A minibinder for a Micrococcales electron transfer flavoprotein domain

The starting design is a 67-residue minibinder that rests a helix on a hydrophobic patch of its target and pairs its second strand with a target strand. The target is an electron transfer flavoprotein alpha subunit C-terminal domain-containing protein from Micrococcales, possibly just one domain of it. All structures and binding outcomes here are predicted, not measured.

Target sequence: MLERVPHASDGRPSLADATIVVAGGRGLEGDLSPVRALADALGGAVGATRDIVEEGWIGHETMVGQTGTMIAPRLYVGAGISGAPHHRLGMQAAEVIVAINLDADAPIMEIADVAIVGDAAAVLTQVVDALAARRAH

Starting design: LSEEQMEISKLILSAFGVSIEEFERKVEEALEEEEDEWIVLEFPALLGGRWETIRMRIRKDPRRRRQ

On the binder's helix, Ile8, Leu11, Ile12, Ala15 and Phe16 cover target Val98, Ile116, Val123, Gln126, Val127 and Leu131. Binder Arg55, Arg57 and Arg59 pair, backbone to backbone, with target Val117, Ala115 and Asp113. Binder Gln5 and Arg65 also meet that aspartate. This design is the first baseline, and each mutant is made from and compared with the current baseline.

The first mutant changes glutamine 5 to tyrosine and isoleucine 58 to arginine, and is expected to be a much weaker binder. In the baseline, Gln5 lies against target Val96 and hydrogen bonds to the Asp113 backbone, while binder Ile58 rests on target Val114. The mutant cannot be placed reliably. A bulky ring or a charge may fit poorly beside these valines, but the effects cannot be separated.

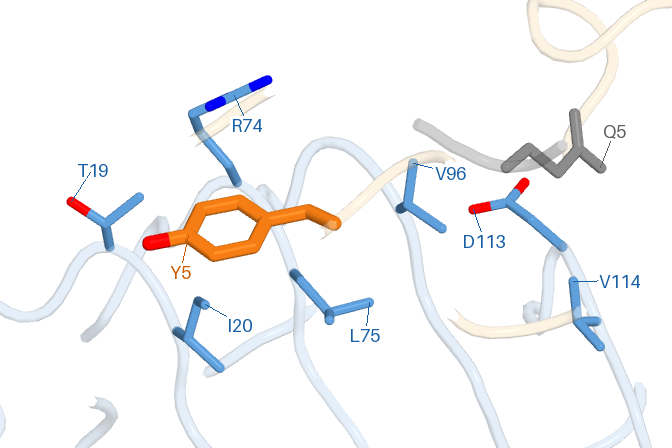
Glutamine 5 to tyrosine, overlaid on the baseline pose near target Val96 and Asp113, with the old side chain gray, the new one orange and target residues blue. These views use one predicted model apiece and draw its polar contacts as dashes; the description keeps to bonds found in a majority of the models.

With isoleucine 8 to leucine, phenylalanine 16 to tyrosine and tryptophan 38 to valine, the modelled interaction gets far weaker. Binder Ile8 normally sits on target Val98, and binder Phe16 on target Val123 and Gln126; binder Trp38 only skims the surface. No dependable binding mode emerges, perhaps because the hydrophobic patch is sensitive to altered branching or an added hydroxyl.

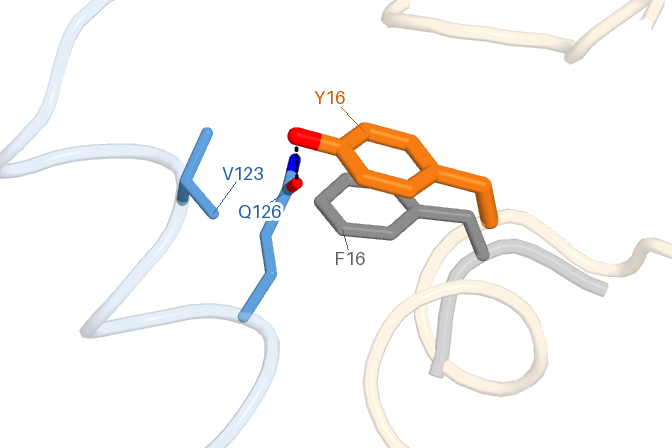
Phenylalanine 16 to tyrosine, beside target Val123 and Gln126.

Changing glutamate 4 to alanine and serine 9 to alanine is computed to be unfavorable. Position 4 loses its salt bridge to target Arg74 and most of its contact with Val96, and position 9 no longer brushes target Val114. Binder Ile8 also leaves target Val98, suggesting that this end of the helix is less well seated.

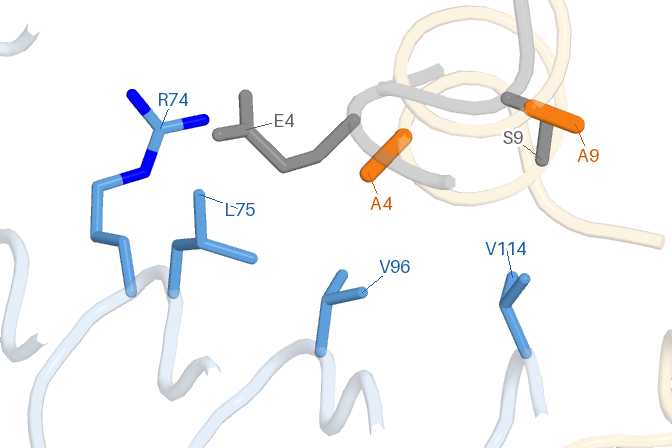
Glutamate 4 and serine 9 to alanine, with target Arg74, Val96 and Val114.

Threonine 53 to serine with arginine 65 to glutamine leaves the modelled interaction about the same. Either residue at 53 grazes target Val117. Binder Arg65 forms a salt bridge with target Asp113, meets Ile97 and Ile111, and hydrogen bonds to the backbone of Gln92, Ala94 and Glu95. Glutamine keeps none of this, so the network may matter less than its extent suggests. The baseline stays.

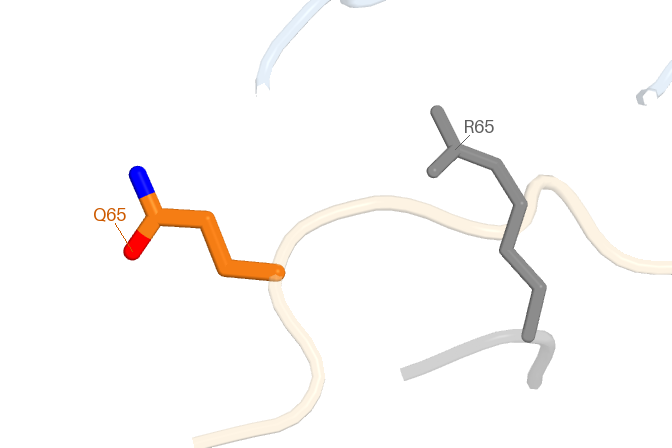
Arginine 65 to glutamine, with the old binder overlaid on the new pose and no target residue close enough to draw.

A mutant carrying leucine 11 to glutamate and phenylalanine 16 to tyrosine is expected to be a weaker binder. Position 11 trades packing against target Val127 and Leu131 for a salt bridge with Arg134. Binder Tyr16 keeps target Gln126 but loses Val123. The new ion pair apparently does not repay the lost hydrophobic contact.

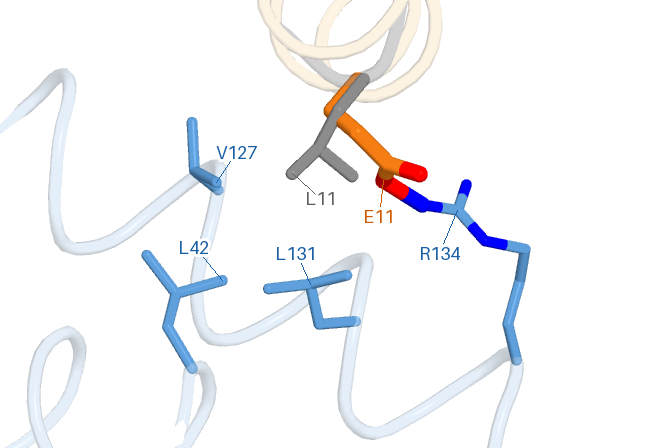
Leucine 11 to glutamate, near target Val127, Leu131 and Arg134.

Tryptophan 38 to lysine plus arginine 57 to glutamate is computed to be roughly neutral, and is not kept. Position 38 loses only glancing contacts, and binder Met56 comes off target Ile116. Binder Glu57 stops packing against target Ala115 but retains their backbone hydrogen bond, which may explain why a charge reversal is tolerated.

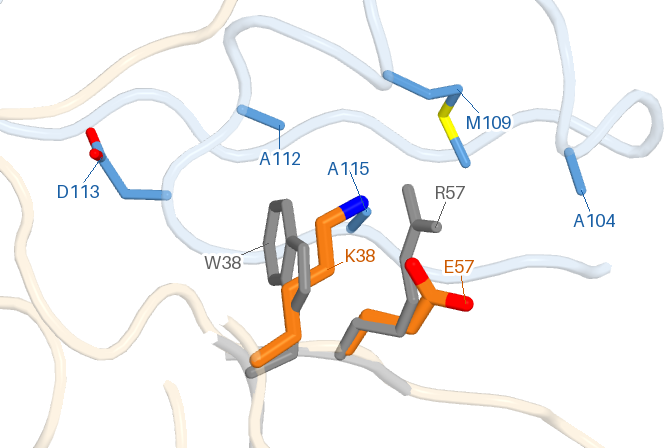
Arginine 57 to glutamate and tryptophan 38 to lysine, with target Met109, Ala112 and Ala115.

The modelled interaction gets much weaker with alanine 15 to leucine, tryptophan 38 to arginine and proline 62 to glycine. Binder Ala15 fits against target Gln126 and Val127, whereas leucine meets Ala130, Leu131 and Arg134 in a shifted pose. Binder Arg38 gains a hydrogen bond to the target's Glu110 backbone, and position 62 loses its light touch on target Asp113. The larger residue at 15 plausibly displaces the helix, as binder Ile8 and Leu11 leave target Val98 and Val127.

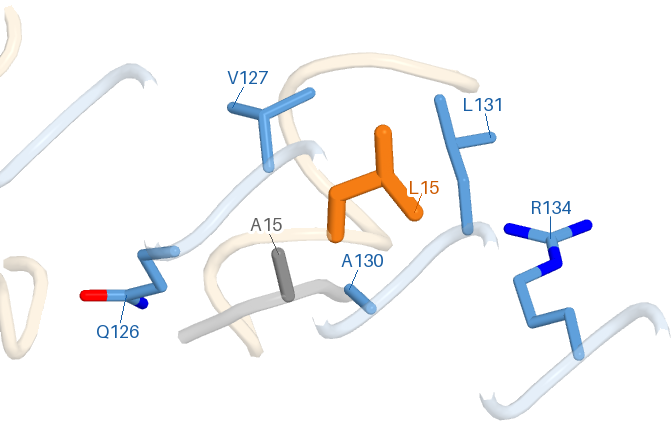
Alanine 15 to leucine, among target Gln126, Val127, Ala130, Leu131 and Arg134.

Combining leucine 11 to glutamate, phenylalanine 16 to lysine and glutamate 52 to glutamine is computed to be strongly unfavorable. The prediction finds no convincing placement. Binder Glu52 has no lasting target contact to lose, so the likelier cause is putting charges where nonpolar side chains cover target Val123, Val127 and Leu131.

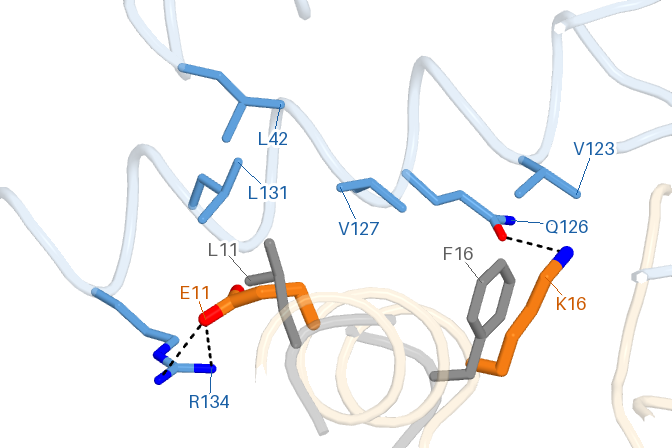
Leucine 11 to glutamate and phenylalanine 16 to lysine, with target Val123, Val127 and Leu131.

Isoleucine 8 to tryptophan, arginine 55 to tryptophan and proline 62 to tyrosine give a mutant expected to be a far weaker binder. Binder Trp8 reaches target Leu38, Leu42, Leu75 and Val77 instead of Val98, while positions 55 and 62 keep their contacts. Binder Met56 loses target Ile116, and binder Arg65 its bond to the target's Gln92 backbone. Bulk at 8 may disturb the fit, though the contacts do not explain so large a drop.

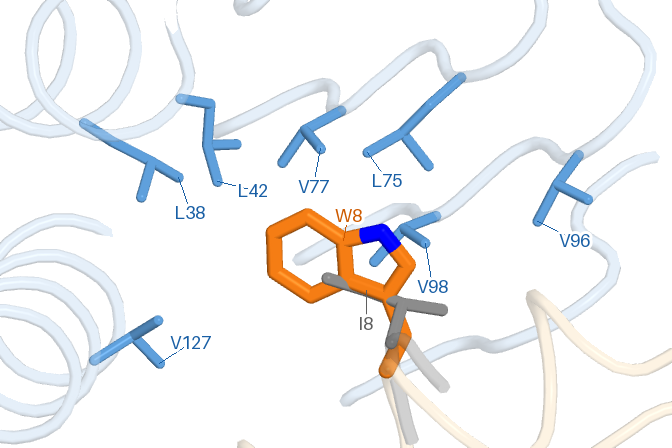
Isoleucine 8 to tryptophan, among target Leu38, Leu42, Leu75, Val77 and Val98.

With serine 9 to methionine and proline 62 to tyrosine, the modelled interaction gets much weaker. Both side chains turn faint contacts into packing, on target Val114 and Asp113 respectively. However, binder Gln5 loses its hold on target Asp113, and binder Glu4 comes off target Val96. The added bulk may crowd out better contacts.

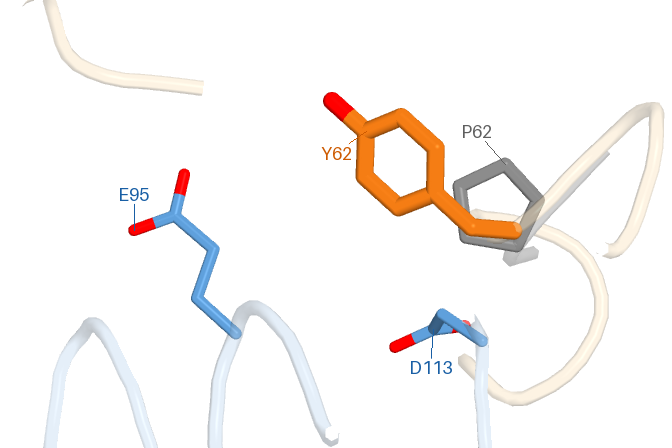
Proline 62 to tyrosine, near target Glu95 and Asp113.

Changing isoleucine 54 to leucine and arginine 55 to threonine is computed to be favorable. Binder Ile54 only skims the target, whereas leucine settles against target Val123. Binder Thr55 preserves the backbone pairing and packing with target Val117. Binder Ile12 gains target Val127 as binder Leu11 loses it, and binder Arg59 loses its salt bridge. Leucine's shape and threonine's preference for strands could both help. This mutant becomes the baseline.

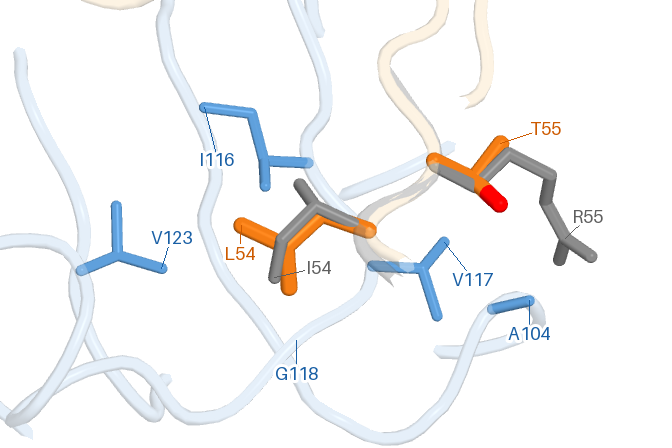
Isoleucine 54 to leucine and arginine 55 to threonine, with target Ile116, Val117 and Val123.

Adding phenylalanine 16 to leucine and aspartate 36 to glycine makes the modelled interaction stronger. Binder Leu16 keeps the ring's contacts with target Val123 and Gln126, and loop position 36 has no steady target contact either way. Binder Leu11 regains target Val127, binder Leu47 reaches target Val123, and the binder's Leu46 backbone bonds to target Gln126. A smaller hydrophobe may let its neighbors settle, although the glycine could contribute. Both mutations join the baseline.

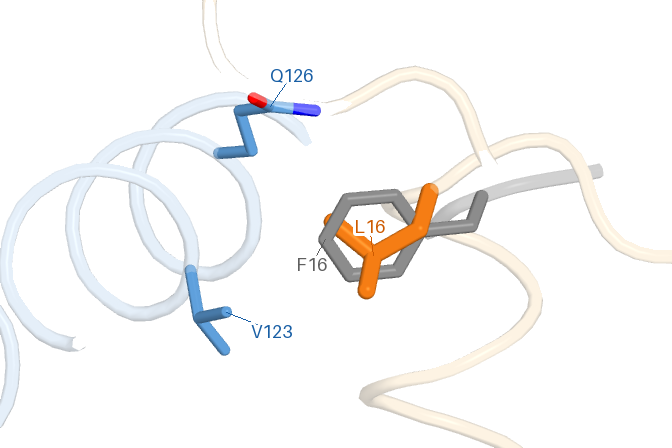
Phenylalanine 16 to leucine, beside target Val123 and Gln126.

The mutant with isoleucine 8 to valine and serine 9 to alanine is expected to be a weaker binder. Binder Val8 meets target Leu75 instead of Val98, while position 9 still brushes target Val114. Binder Glu4, Gln5 and Leu11 all lose some packing, suggesting a looser fit along the helix.

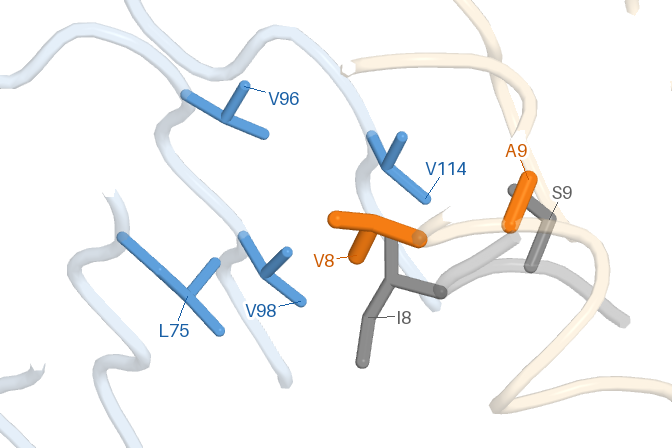
Isoleucine 8 to valine and serine 9 to alanine, with target Leu75, Val98 and Val114.

Methionine 56 to lysine with arginine 57 to leucine is computed to be highly unfavorable. In the baseline, Met56 lies on target Val114 and Ile116, and binder Arg57 bonds to the backbone of target Ala104 and Ala115. The mutant has no reliable pose. Since position 57 tolerates glutamate in an earlier mutant, a charge at the hydrophobic position 56 is the likelier cause.

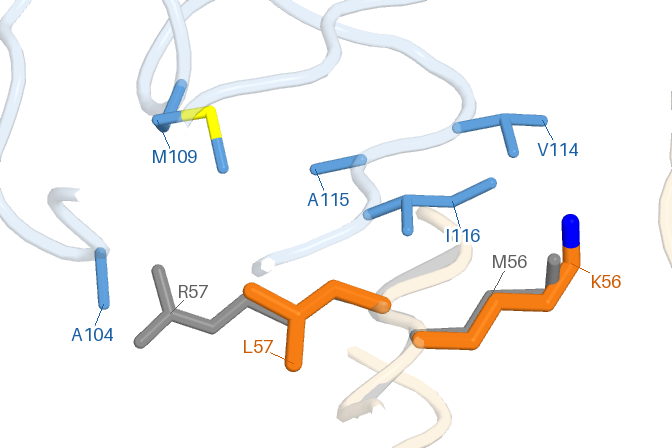
Methionine 56 to lysine and arginine 57 to leucine, near target Val114, Ala115 and Ile116.

The modelled interaction gets weaker when isoleucine 8 to valine and serine 9 to alanine are joined by leucine 46 to phenylalanine. Position 8 again swaps target Val98 for Leu75, and binder Glu4 and Gln5 lose packing. Binder Ala9 makes no lasting contact, and Phe46 lacks the backbone hydrogen bond to target Gln126. The repeated pattern points toward the shared helix mutations.

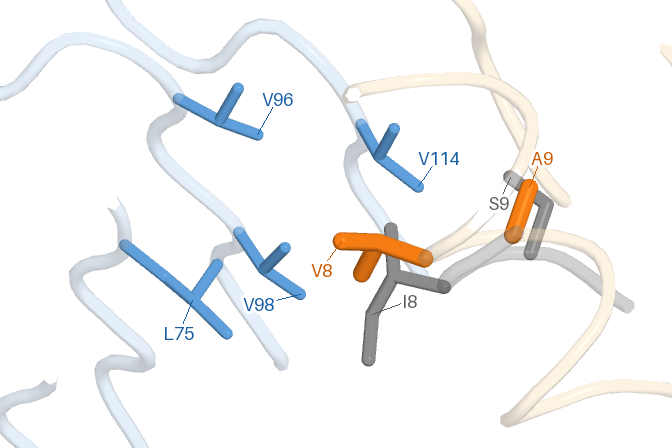
Isoleucine 8 to valine and serine 9 to alanine, near target Leu75, Val96, Val98 and Val114.

With serine 14 to tryptophan and arginine 57 to methionine, the mutant is expected to bind about as well as the baseline, which stays. Binder Trp14 lies against target Ala130 and Arg134, where serine hardly reaches the arginine. Binder Met57 keeps the strand pairing and trades a bond to target Ala104 for packing on Ala115. Lost packing at binder Leu11, Ile12 and Leu16 may cancel the gains.

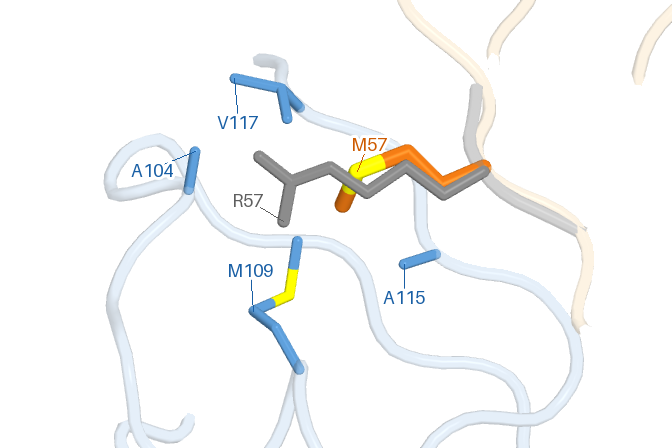
Arginine 57 to methionine, with target Ala104, Met109 and Ala115.

Together, glutamine 5 to glutamate, threonine 55 to methionine and arginine 59 to glutamine are computed to be very unfavorable. Binder Glu5 loses the hydrogen bond to target Asp113 and sets a negative charge beside it. Position 59 keeps its strand pairing but loses its bonds to the backbone of target Glu110 and Ala112, along with the Asp113 salt bridge, present again in this baseline. Binder Met55 keeps threonine's contacts, so the changes around the aspartate seem the likelier cause.

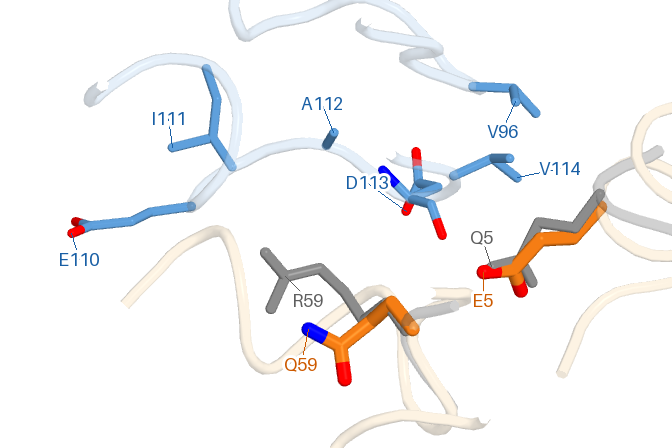
Arginine 59 to glutamine and glutamine 5 to glutamate, around target Glu110, Ala112 and Asp113.

Tryptophan 38 to isoleucine, glycine 48 to aspartate and isoleucine 58 to leucine give a mutant expected to be a stronger binder. Binder Leu58 rests on target Val114, whereas the baseline's isoleucine only grazes target Asp113. Position 38 gives up target Ala112, and binder Asp48 keeps a backbone hydrogen bond to target Gln126 while approaching the like-charged Asp119. Elsewhere, binder Glu4 is no longer close to target Glu95. Better packing at 58 is a plausible explanation, but no mutation is isolated. All three are kept.

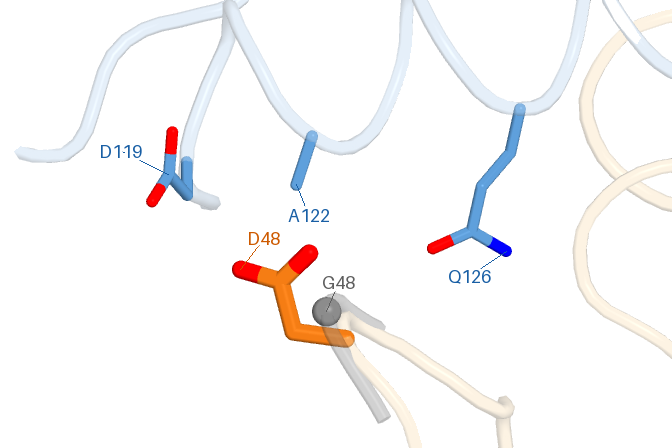
Glycine 48 to aspartate, near target Asp119, Ala122 and Gln126.

This mutant is the best design overall and is expected to be a far stronger binder than the start, with a confidently predicted interface. It carries Leu16, Gly36, Ile38, Asp48, Leu54, Thr55 and Leu58.

Final design: LSEEQMEISKLILSALGVSIEEFERKVEEALEEEEGEIIVLEFPALLDGRWETLTMRLRKDPRRRRQ

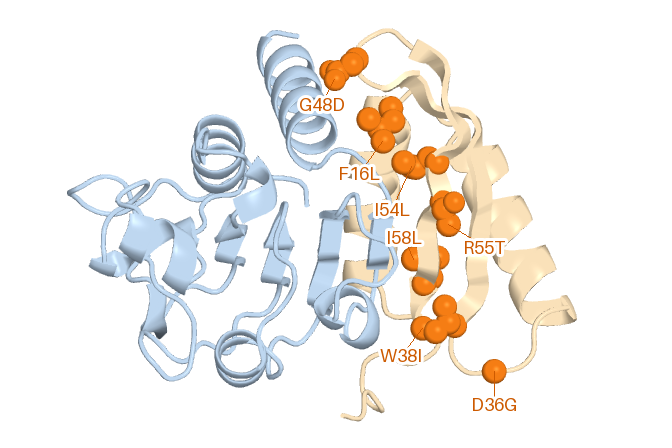
The final complex, with the target pale blue, the binder pale orange and side chains that differ from the start as orange spheres.

For this target, the predictions favor closely fitting aliphatic side chains beside a paired strand, though every mutant combines changes and single-position preferences are inferred. On the binder's helix, Ile8, Leu11, Ile12, a small Ala15 and Leu16 cover the target patch around Val98, Ile116, Val123 and Val127. Binder Leu54, Met56 and Leu58 extend that cover over target Val114 and Ile116. Binder positions 55 and 57 pair through their backbones and allow more variety, with threonine at 55 in the best design. At the polar rim, the predictions favor binder Glu4 opposite target Arg74, and a neutral Gln5 and positive Arg59 on the binder beside target Asp113.

The predictions disfavor charges at binder positions 11, 16 and 56, a negative charge at 5, replacing Ile8, and extra bulk at 15 or around 9 and 62. Added contacts from a large side chain bring no predicted gain in these mutants when its neighbors lose their own.